A leucine sits directly after a glutamate and an aspartate in one loop of the target, a CbrC family protein from Eubacteriales, placing a hydrophobic side chain beside negative charge. The binder is a nanobody, numbered sequentially along its chain. All structures and outcomes here are model predictions, and experiments might show different effects on binding.

The target sequence is: MIEKDDWRLRDDVEYLKNKEINPTDGEEITQYAKHLKKCIFCWEEVQDTPHQWWFIPEDLSCCICEECYNDFKELFNWKELDGYDIEWSQGDVKG

The starting nanobody is: DVQLQASGGGSVQAGGSLRLSCVASQNDSPFLAVGWYRQVPGSQRERVALIFLTRIEYAGSVEGRFTISRDNAKNSIYLQMNNLKPEDSAVYYCRAALLTIYWGQGTQVTVSS

Modelled complex:
Amino acid sequence: MIEKDDWRLRDDVEYLKNKEINPTDGEEITQYAKHLKKCIFCWEEVQDTPHQWWFIPEDLSCCICEECYNDFKELFNWKELDGYDIEWSQGDVKG
Amino acid sequence: DVQLQASGGGSVQAGGSLRLSCVASQNDSPFLAVGWYRQVPGSQRERVALIFLTRIEYAGSVEGRFTISRDNAKNSIYLQMNNLKPEDSAVYYCRAALLTIYWGQGTQVTVSS
């Protein structure tokens, strides 16, 4: 359970609400997205560790460590990038 | 500021092919996410194809018929569209992202039955 006054919850992360978030290997980040150095929530540094997942929005504006992703995914209503019709599969009929 | 110029649209008969191109006006750093979206009047813009880092994803309605590719040396993004159907008719927009999302101005694709 995460309190609304968690020290990681600042104004500069509010833009992340309702975004699609892509699970990404730390090795992929260090090789291909080198501008992403630290978790935007807790400032944990990105590591090239095969047992760590990182999470990146579509604009590659930041990265999120696995701990902060799990802590905040419900509060931010994050959706994994698995296609753009996820909302349809949850009961919306499109055709 | 980066400008994306989309081209390659036109009119074709159903079953035909088109190849869309999108060229960035600047080539400072390669975009890490690139994609193609389409929009029919009165509808929201929908994602058709995406390259995100090393992964490629397609909308189910175009999978197997469309192929996204890129040439970083030419700052270019492509969409090969095969076996076109009338429902593929739309304005197609390229999109590129690195910290900021940039959109092309669109290119019209019209598929006649």

At the outset, the binder's CDR2 lies across the target's Asn22, Glu28, Tyr32, Ile56 and Leu60, while CDR3 meets the target's Glu58 and Asp59. Each design is built on the running best and compared with it.

The first design, p.Leu32Phe+p.Arg55Asn, is expected to be a much weaker binder. Leu32 in CDR1 rests against the target's Ala33 and Leu60, while Arg55 in CDR2 forms a salt bridge with the target's Glu28 and a hydrogen bond to the backbone of its Pro23. The variant cannot be placed reliably. Added bulk or lost charge could be responsible, and the pairing leaves this open.

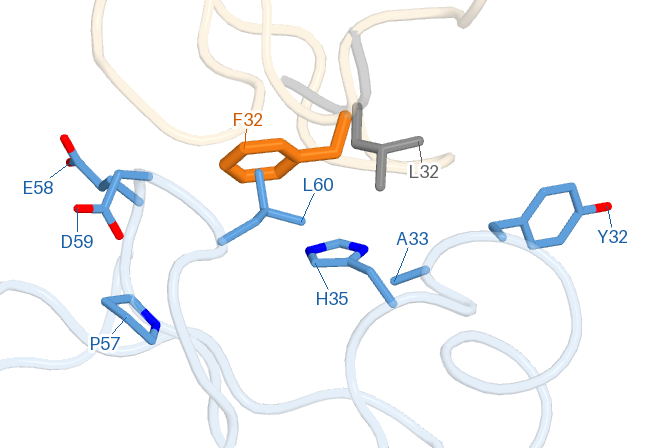
The p.Leu32Phe variant is laid onto the earlier pose near target Tyr32, Ala33 and Leu60, with the old side chain gray, the new one orange and target residues blue. These views use one predicted model apiece and draw its polar contacts as dashes; the text follows the consensus of the predictions, so the two can differ.

With p.Leu53Gln, the nanobody is expected to be a much weaker binder. Leu53 in CDR2 lies against the target's Glu28, Ala33 and Leu60, and with glutamine no dependable binding arrangement emerges. A polar amide is probably a poor partner for this largely hydrophobic patch.

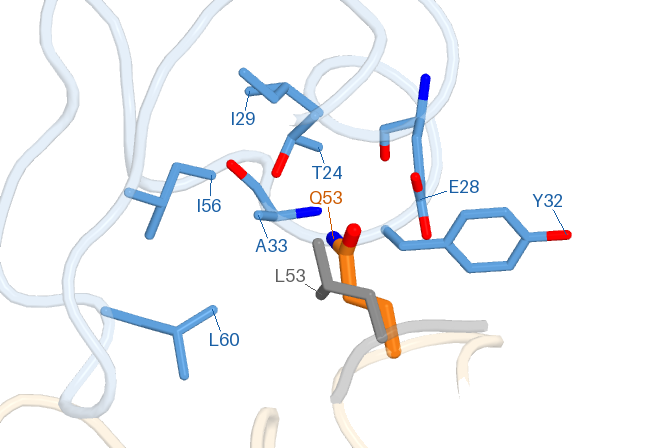
The p.Leu53Gln variant is overlaid on the earlier pose beside target Glu28, Ala33 and Leu60.

The pair p.Leu50Met+p.Leu99Ile is expected to leave binding about the same. Leu50 in CDR2 only grazes the target's Leu81, and methionine makes no lasting contact. In CDR3, Ile99 keeps the main-chain hydrogen bond to the target's Asp59 and adds contact with its His35 and Ser61. With no net gain, neither substitution is retained.

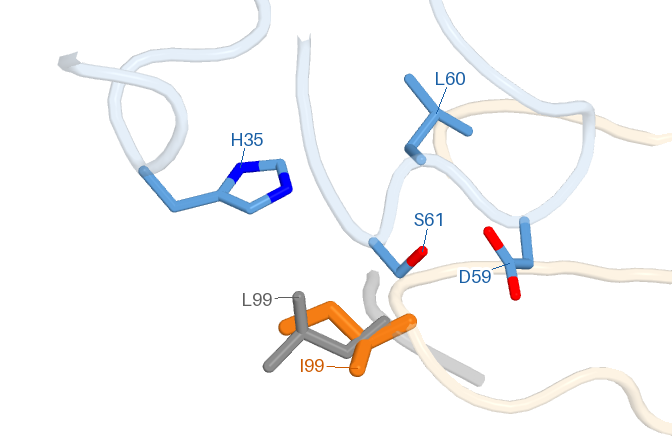
The p.Leu99Ile substitution is shown with target His35, Asp59 and Ser61.

Combining p.Glu57Arg+p.Leu99Ile gives what is expected to be a weaker binder. Beforehand, Glu57 in CDR2 brushes the target's Leu81 and Leu99 bonds to the backbone of its Asp59. The variant's position is uncertain, so contacts cannot say which substitution is responsible.

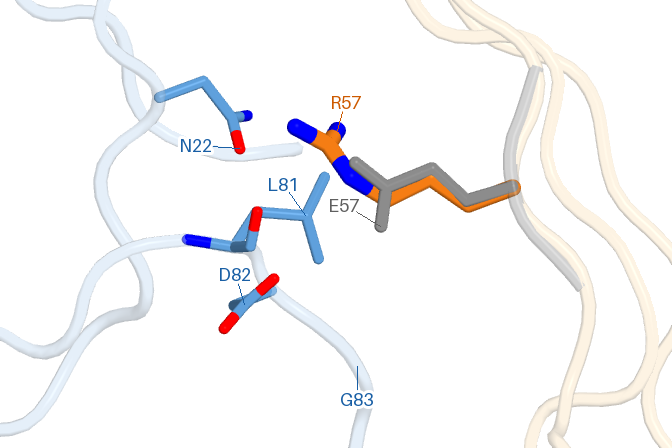
The p.Glu57Arg substitution is overlaid on the earlier pose near target Asn22, Leu81 and Asp82.

The design p.Leu98Ile is expected to be a much weaker binder. Leu98 in CDR3 only skims the target's His35 and Asp59, yet its isomer leaves the complex without a well-defined arrangement. Such light contacts do not explain the loss, though branching next to the backbone may disturb the loop.

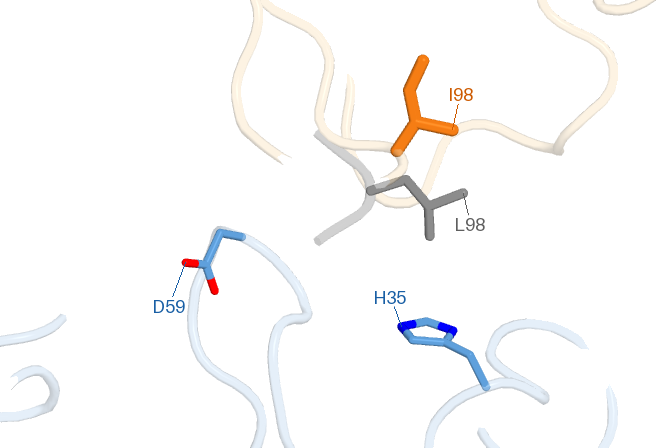
The p.Leu98Ile variant is laid onto the earlier pose beside target His35 and Asp59.

Introducing p.Phe52Gln is expected to make a weaker binder. The ring of Phe52 in CDR2 sits against the target's Asn22, Ile56 and Leu60, whereas the glutamine variant has no reliable placement. The site probably needs a broad nonpolar face.

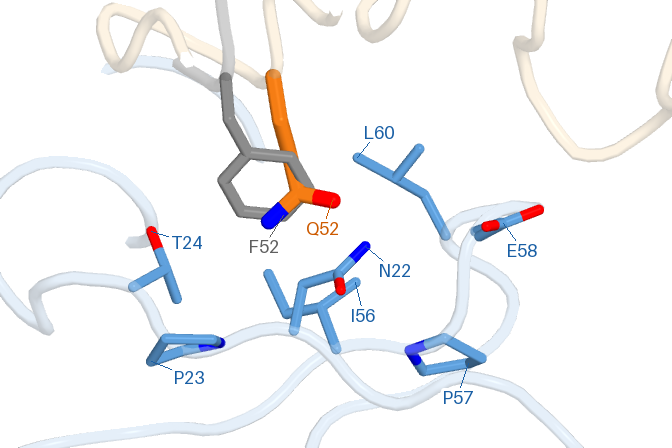
The p.Phe52Gln substitution is shown among target Asn22, Ile56 and Leu60.

For p.Leu53Asn, the expectation is a much weaker binder. Leucine's contacts with the target's Glu28, Ala33 and Leu60 again give way to an uncertain complex. Both the shorter and the longer amide fare badly, which points to polarity more than length.

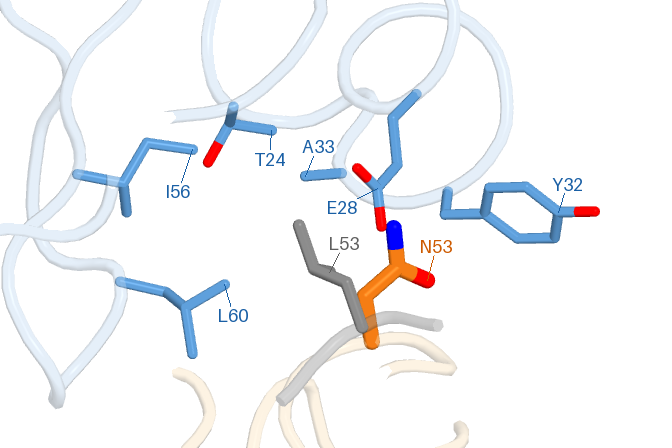
The p.Leu53Asn variant is overlaid on the earlier pose near target Glu28, Ala33 and Leu60.

On its own, p.Glu57Arg is expected to give a stronger binder, and it becomes the running best. Where glutamate scarcely reaches the target's Leu81, arginine lies against both Leu81 and Tyr84. The binder's Thr54 also gains contact with the target's Trp88, and its Arg55 forms a salt bridge with the target's Asp25. A long, positive side chain plausibly suits this acidic surface. The earlier loss therefore seems to involve Ile99 in combination with Arg57, since each is tolerated in another setting.

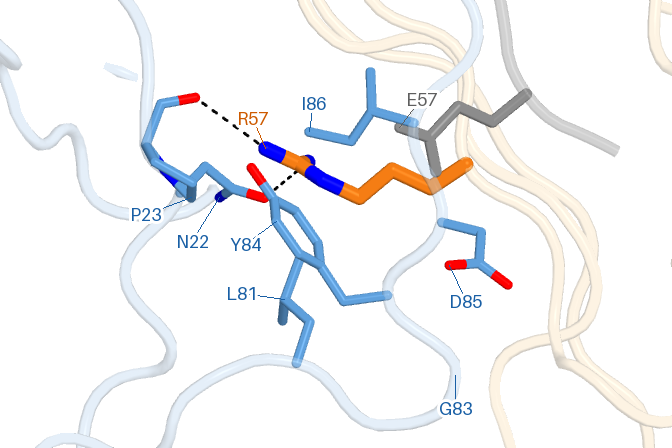
The p.Glu57Arg substitution is shown with target Leu81, Tyr84 and Asp85.

Adding p.Thr54Tyr is expected to produce a weaker binder. Thr54 in CDR2 hydrogen bonds to the target's Glu28, including through the backbone, and nestles against its Tyr32 and Trp88. Tyrosine touches the same residues but loses the hydrogen bonds, suggesting that a small hydroxyl side chain fits here better than a ring.

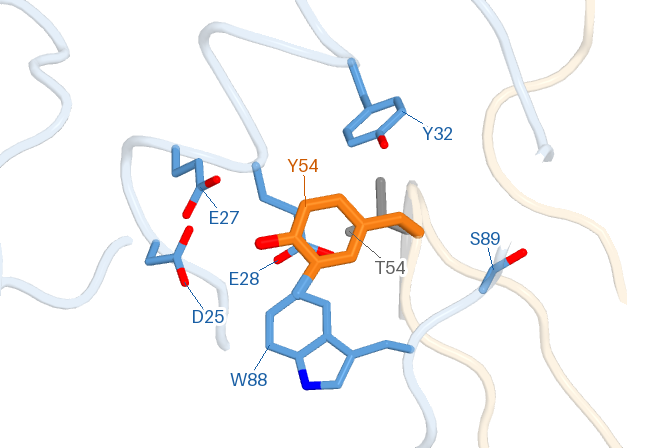
The p.Thr54Tyr substitution is shown beside target Glu28, Tyr32 and Trp88.

The design p.Leu99Gly is expected to be a weaker binder. The main-chain bond to the target's Asp59 survives, and the binder's Tyr37 gains a hydrogen bond to the target's Glu58, but Arg55 loses its salt bridge to the target's Asp25. Glycine may make CDR3 too flexible, a cost that contacts would not show directly.

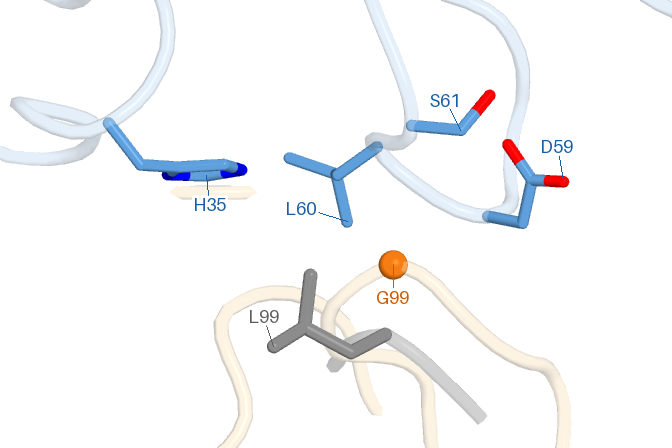
The p.Leu99Gly substitution is shown near target Asp59, Leu60 and Ser61.

With p.Phe52Trp, the nanobody is expected to be a stronger binder, and the substitution is carried forward. Tryptophan keeps the contacts with the target's Asn22, Ile56 and Leu60, extends to its Glu58 and hydrogen bonds to its Thr24. The indole offers a wide face and a polar NH, which apparently outweigh some contacts lost by the binder's neighboring Leu53 and Thr54.

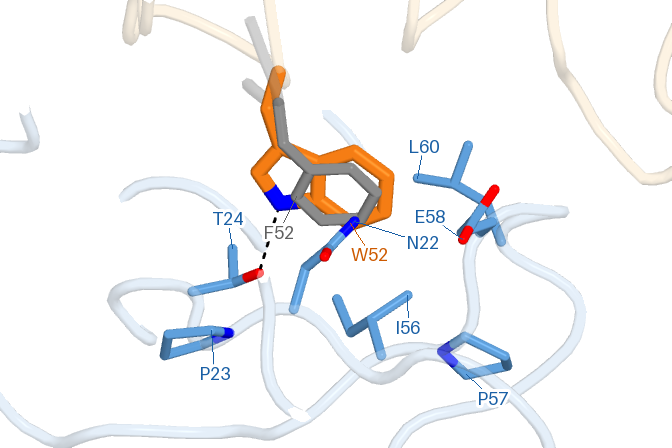
The p.Phe52Trp substitution is shown among target Asn22, Thr24, Ile56, Glu58 and Leu60.

The pair p.Leu50Gln+p.Leu53Ile is expected to yield a stronger binder and takes over as the running best. Leu50, by now resting on the target's Leu81, becomes a glutamine that lightly meets its Asn22. Position 53 stays hydrophobic and widens its contact from the target's Glu28 alone to include Tyr32 and Leu60. The binder's Thr54 recovers its backbone bond to Glu28, and Arg57 gains a hydrogen bond to the target's Asn22 and a salt bridge with its Asp85. CDR2 seems better seated, although neither substitution can be credited separately.

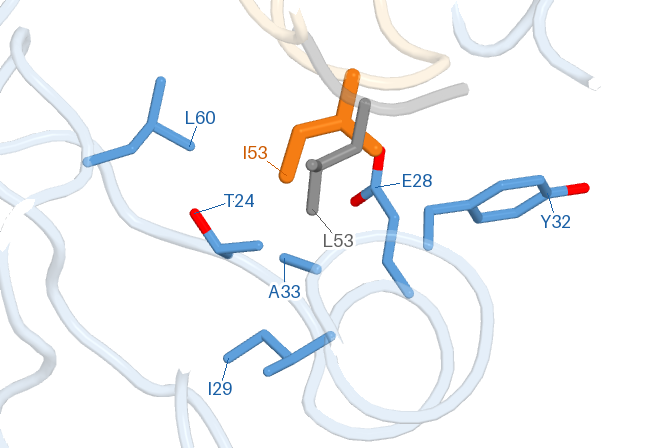
The p.Leu53Ile substitution is shown against target Glu28, Tyr32 and Leu60.

Making p.Ile56Thr+p.Leu98Thr is expected to give a weaker binder. The binder's Ile56 in CDR2 leans on the target's Ser89, while threonine merely brushes its Asp85 and Glu87. Thr98 keeps faint contact with the target's Asp59 and Leu60 but leaves His35. Elsewhere, Ile53 loses the target's Leu60 and Leu99 loses its main-chain bond to Asp59. Threonine branches as isoleucine does, so position 98 may again be distorting CDR3, but either substitution could contribute.

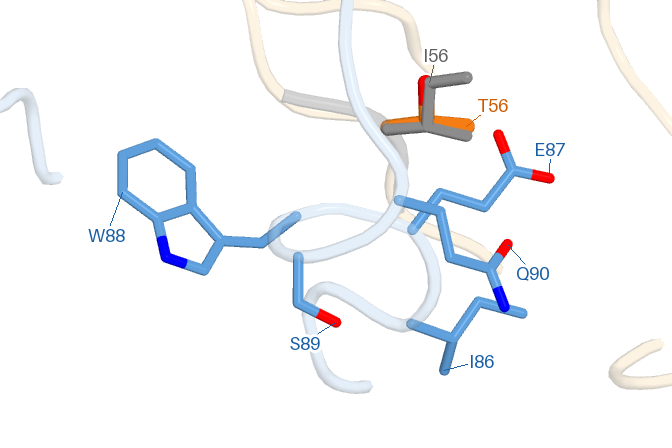
The p.Ile56Thr substitution is shown near target Glu87, Trp88 and Ser89.

The design p.Ala33Asn+p.Leu98Phe is expected to be a stronger binder, and both substitutions join the running best. The binder's Ala33 in CDR1 hardly reaches the target's Glu58 and Leu60, whereas asparagine hydrogen bonds to both the side chain and backbone of Glu58. Phe98 turns a glancing contact with the target's His35 into firm packing. An amide suits a carboxylate and an aromatic ring suits histidine, so both may help.

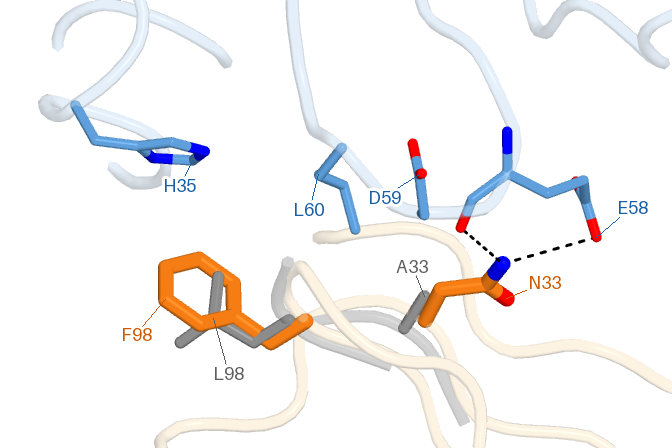
The p.Leu98Phe and p.Ala33Asn substitutions are shown with target His35, Glu58, Asp59 and Leu60.

With p.Ile53Trp+p.Tyr58Asn, the result is expected to be a much weaker binder. Trp53 keeps isoleucine's partners and spreads onto the target's Thr24, Ile29, Ala33, Leu36 and Ile56. The binder's Tyr58 in CDR2 grazes the target's Tyr84 and Asp85, and asparagine has no persistent partner. Meanwhile, Asn33 and Gln50 lose hydrogen bonds to the target's Glu58, and Trp52 trades its bond to the target's Thr24 for one to the Pro23 backbone. The large ring may displace its neighbors, though losing Tyr58 could also matter.

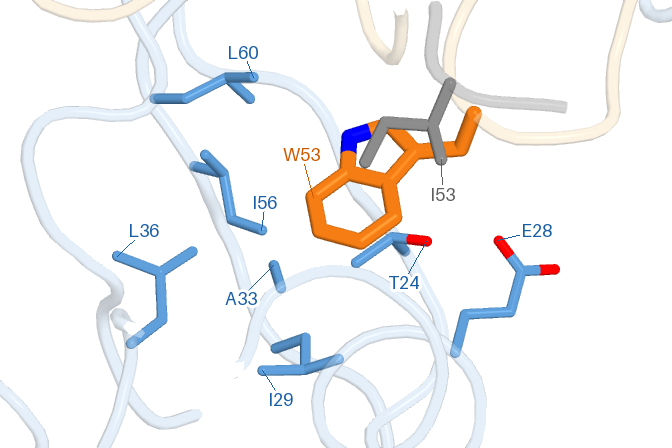
The p.Ile53Trp substitution is shown among target Thr24, Glu28, Ile29, Leu36 and Leu60.

The substitution p.Leu99Phe is expected to make a weaker binder. Phenylalanine preserves the main-chain bond to the target's Asp59 and adds contact with its His35 and Ser61. However, the binder's Asn33 and Gln50 lose hydrogen bonds to the target's Glu58, and Arg95 no longer packs against it. The extra bulk probably shifts the interface at the expense of these interactions.

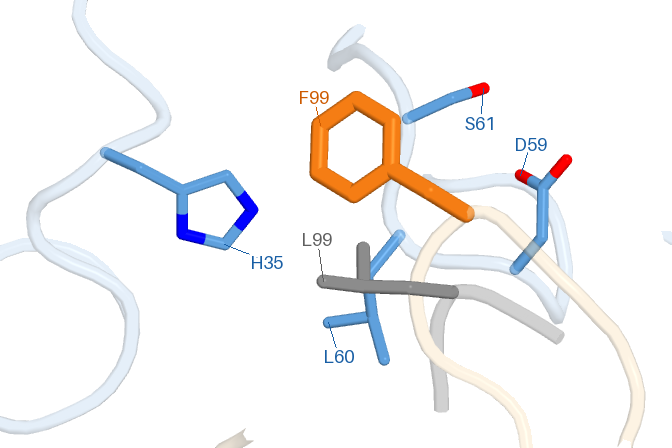
The p.Leu99Phe substitution is shown beside target His35, Asp59 and Ser61.

The best design overall is p.Ala33Asn+p.Leu50Gln+p.Phe52Trp+p.Leu53Ile+p.Glu57Arg+p.Leu98Phe. It is expected to be a much stronger binder than the starting nanobody, and its interface is modelled with confidence.

Its sequence is: DVQLQASGGGSVQAGGSLRLSCVASQNDSPFLNVGWYRQVPGSQRERVAQIWITRIRYAGSVEGRFTISRDNAKNSIYLQMNNLKPEDSAVYYCRAAFLTIYWGQGTQVTVSS

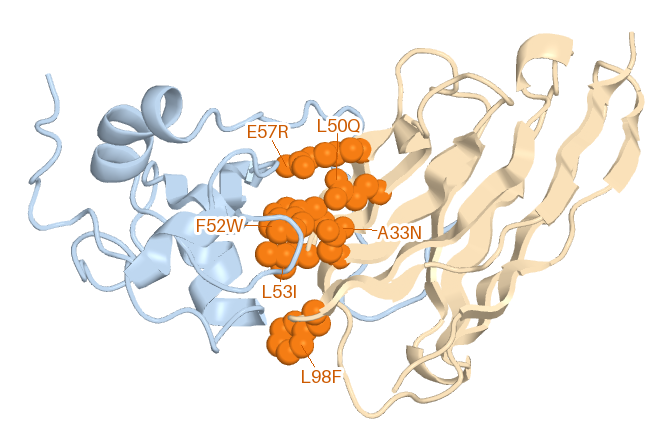
The final complex shows the target in pale blue, the binder in pale orange and the side chains that differ from the start as orange spheres.

Against this target, the predictions favor a hydrophobic center surrounded by partners for acidic residues. Around the target's Leu60, the binder does best with leucine at 32, tryptophan at 52 and a medium-sized aliphatic residue at 53. The target's Glu28 is served by the binder's Thr54 and Arg55, and its Glu58 by the binder's Asn33, Gln50 and Arg95. Arginine is preferred to glutamate at binder position 57, where it finally hydrogen bonds to the target's Asn22. In CDR3, the favored arrangement has Phe98 against the target's His35 and Leu99 bonded to the backbone of its Asp59.

The predictions disfavor amides at binder positions 52 and 53, tyrosine at 54, branching next to the backbone at 98, and glycine or phenylalanine at 99. Tryptophan at 53 and isoleucine at 99 also call for caution, although both are tested only in pairs. Extra bulk is best avoided when its new contacts come at the cost of hydrogen bonds to the target's Glu28 or Glu58.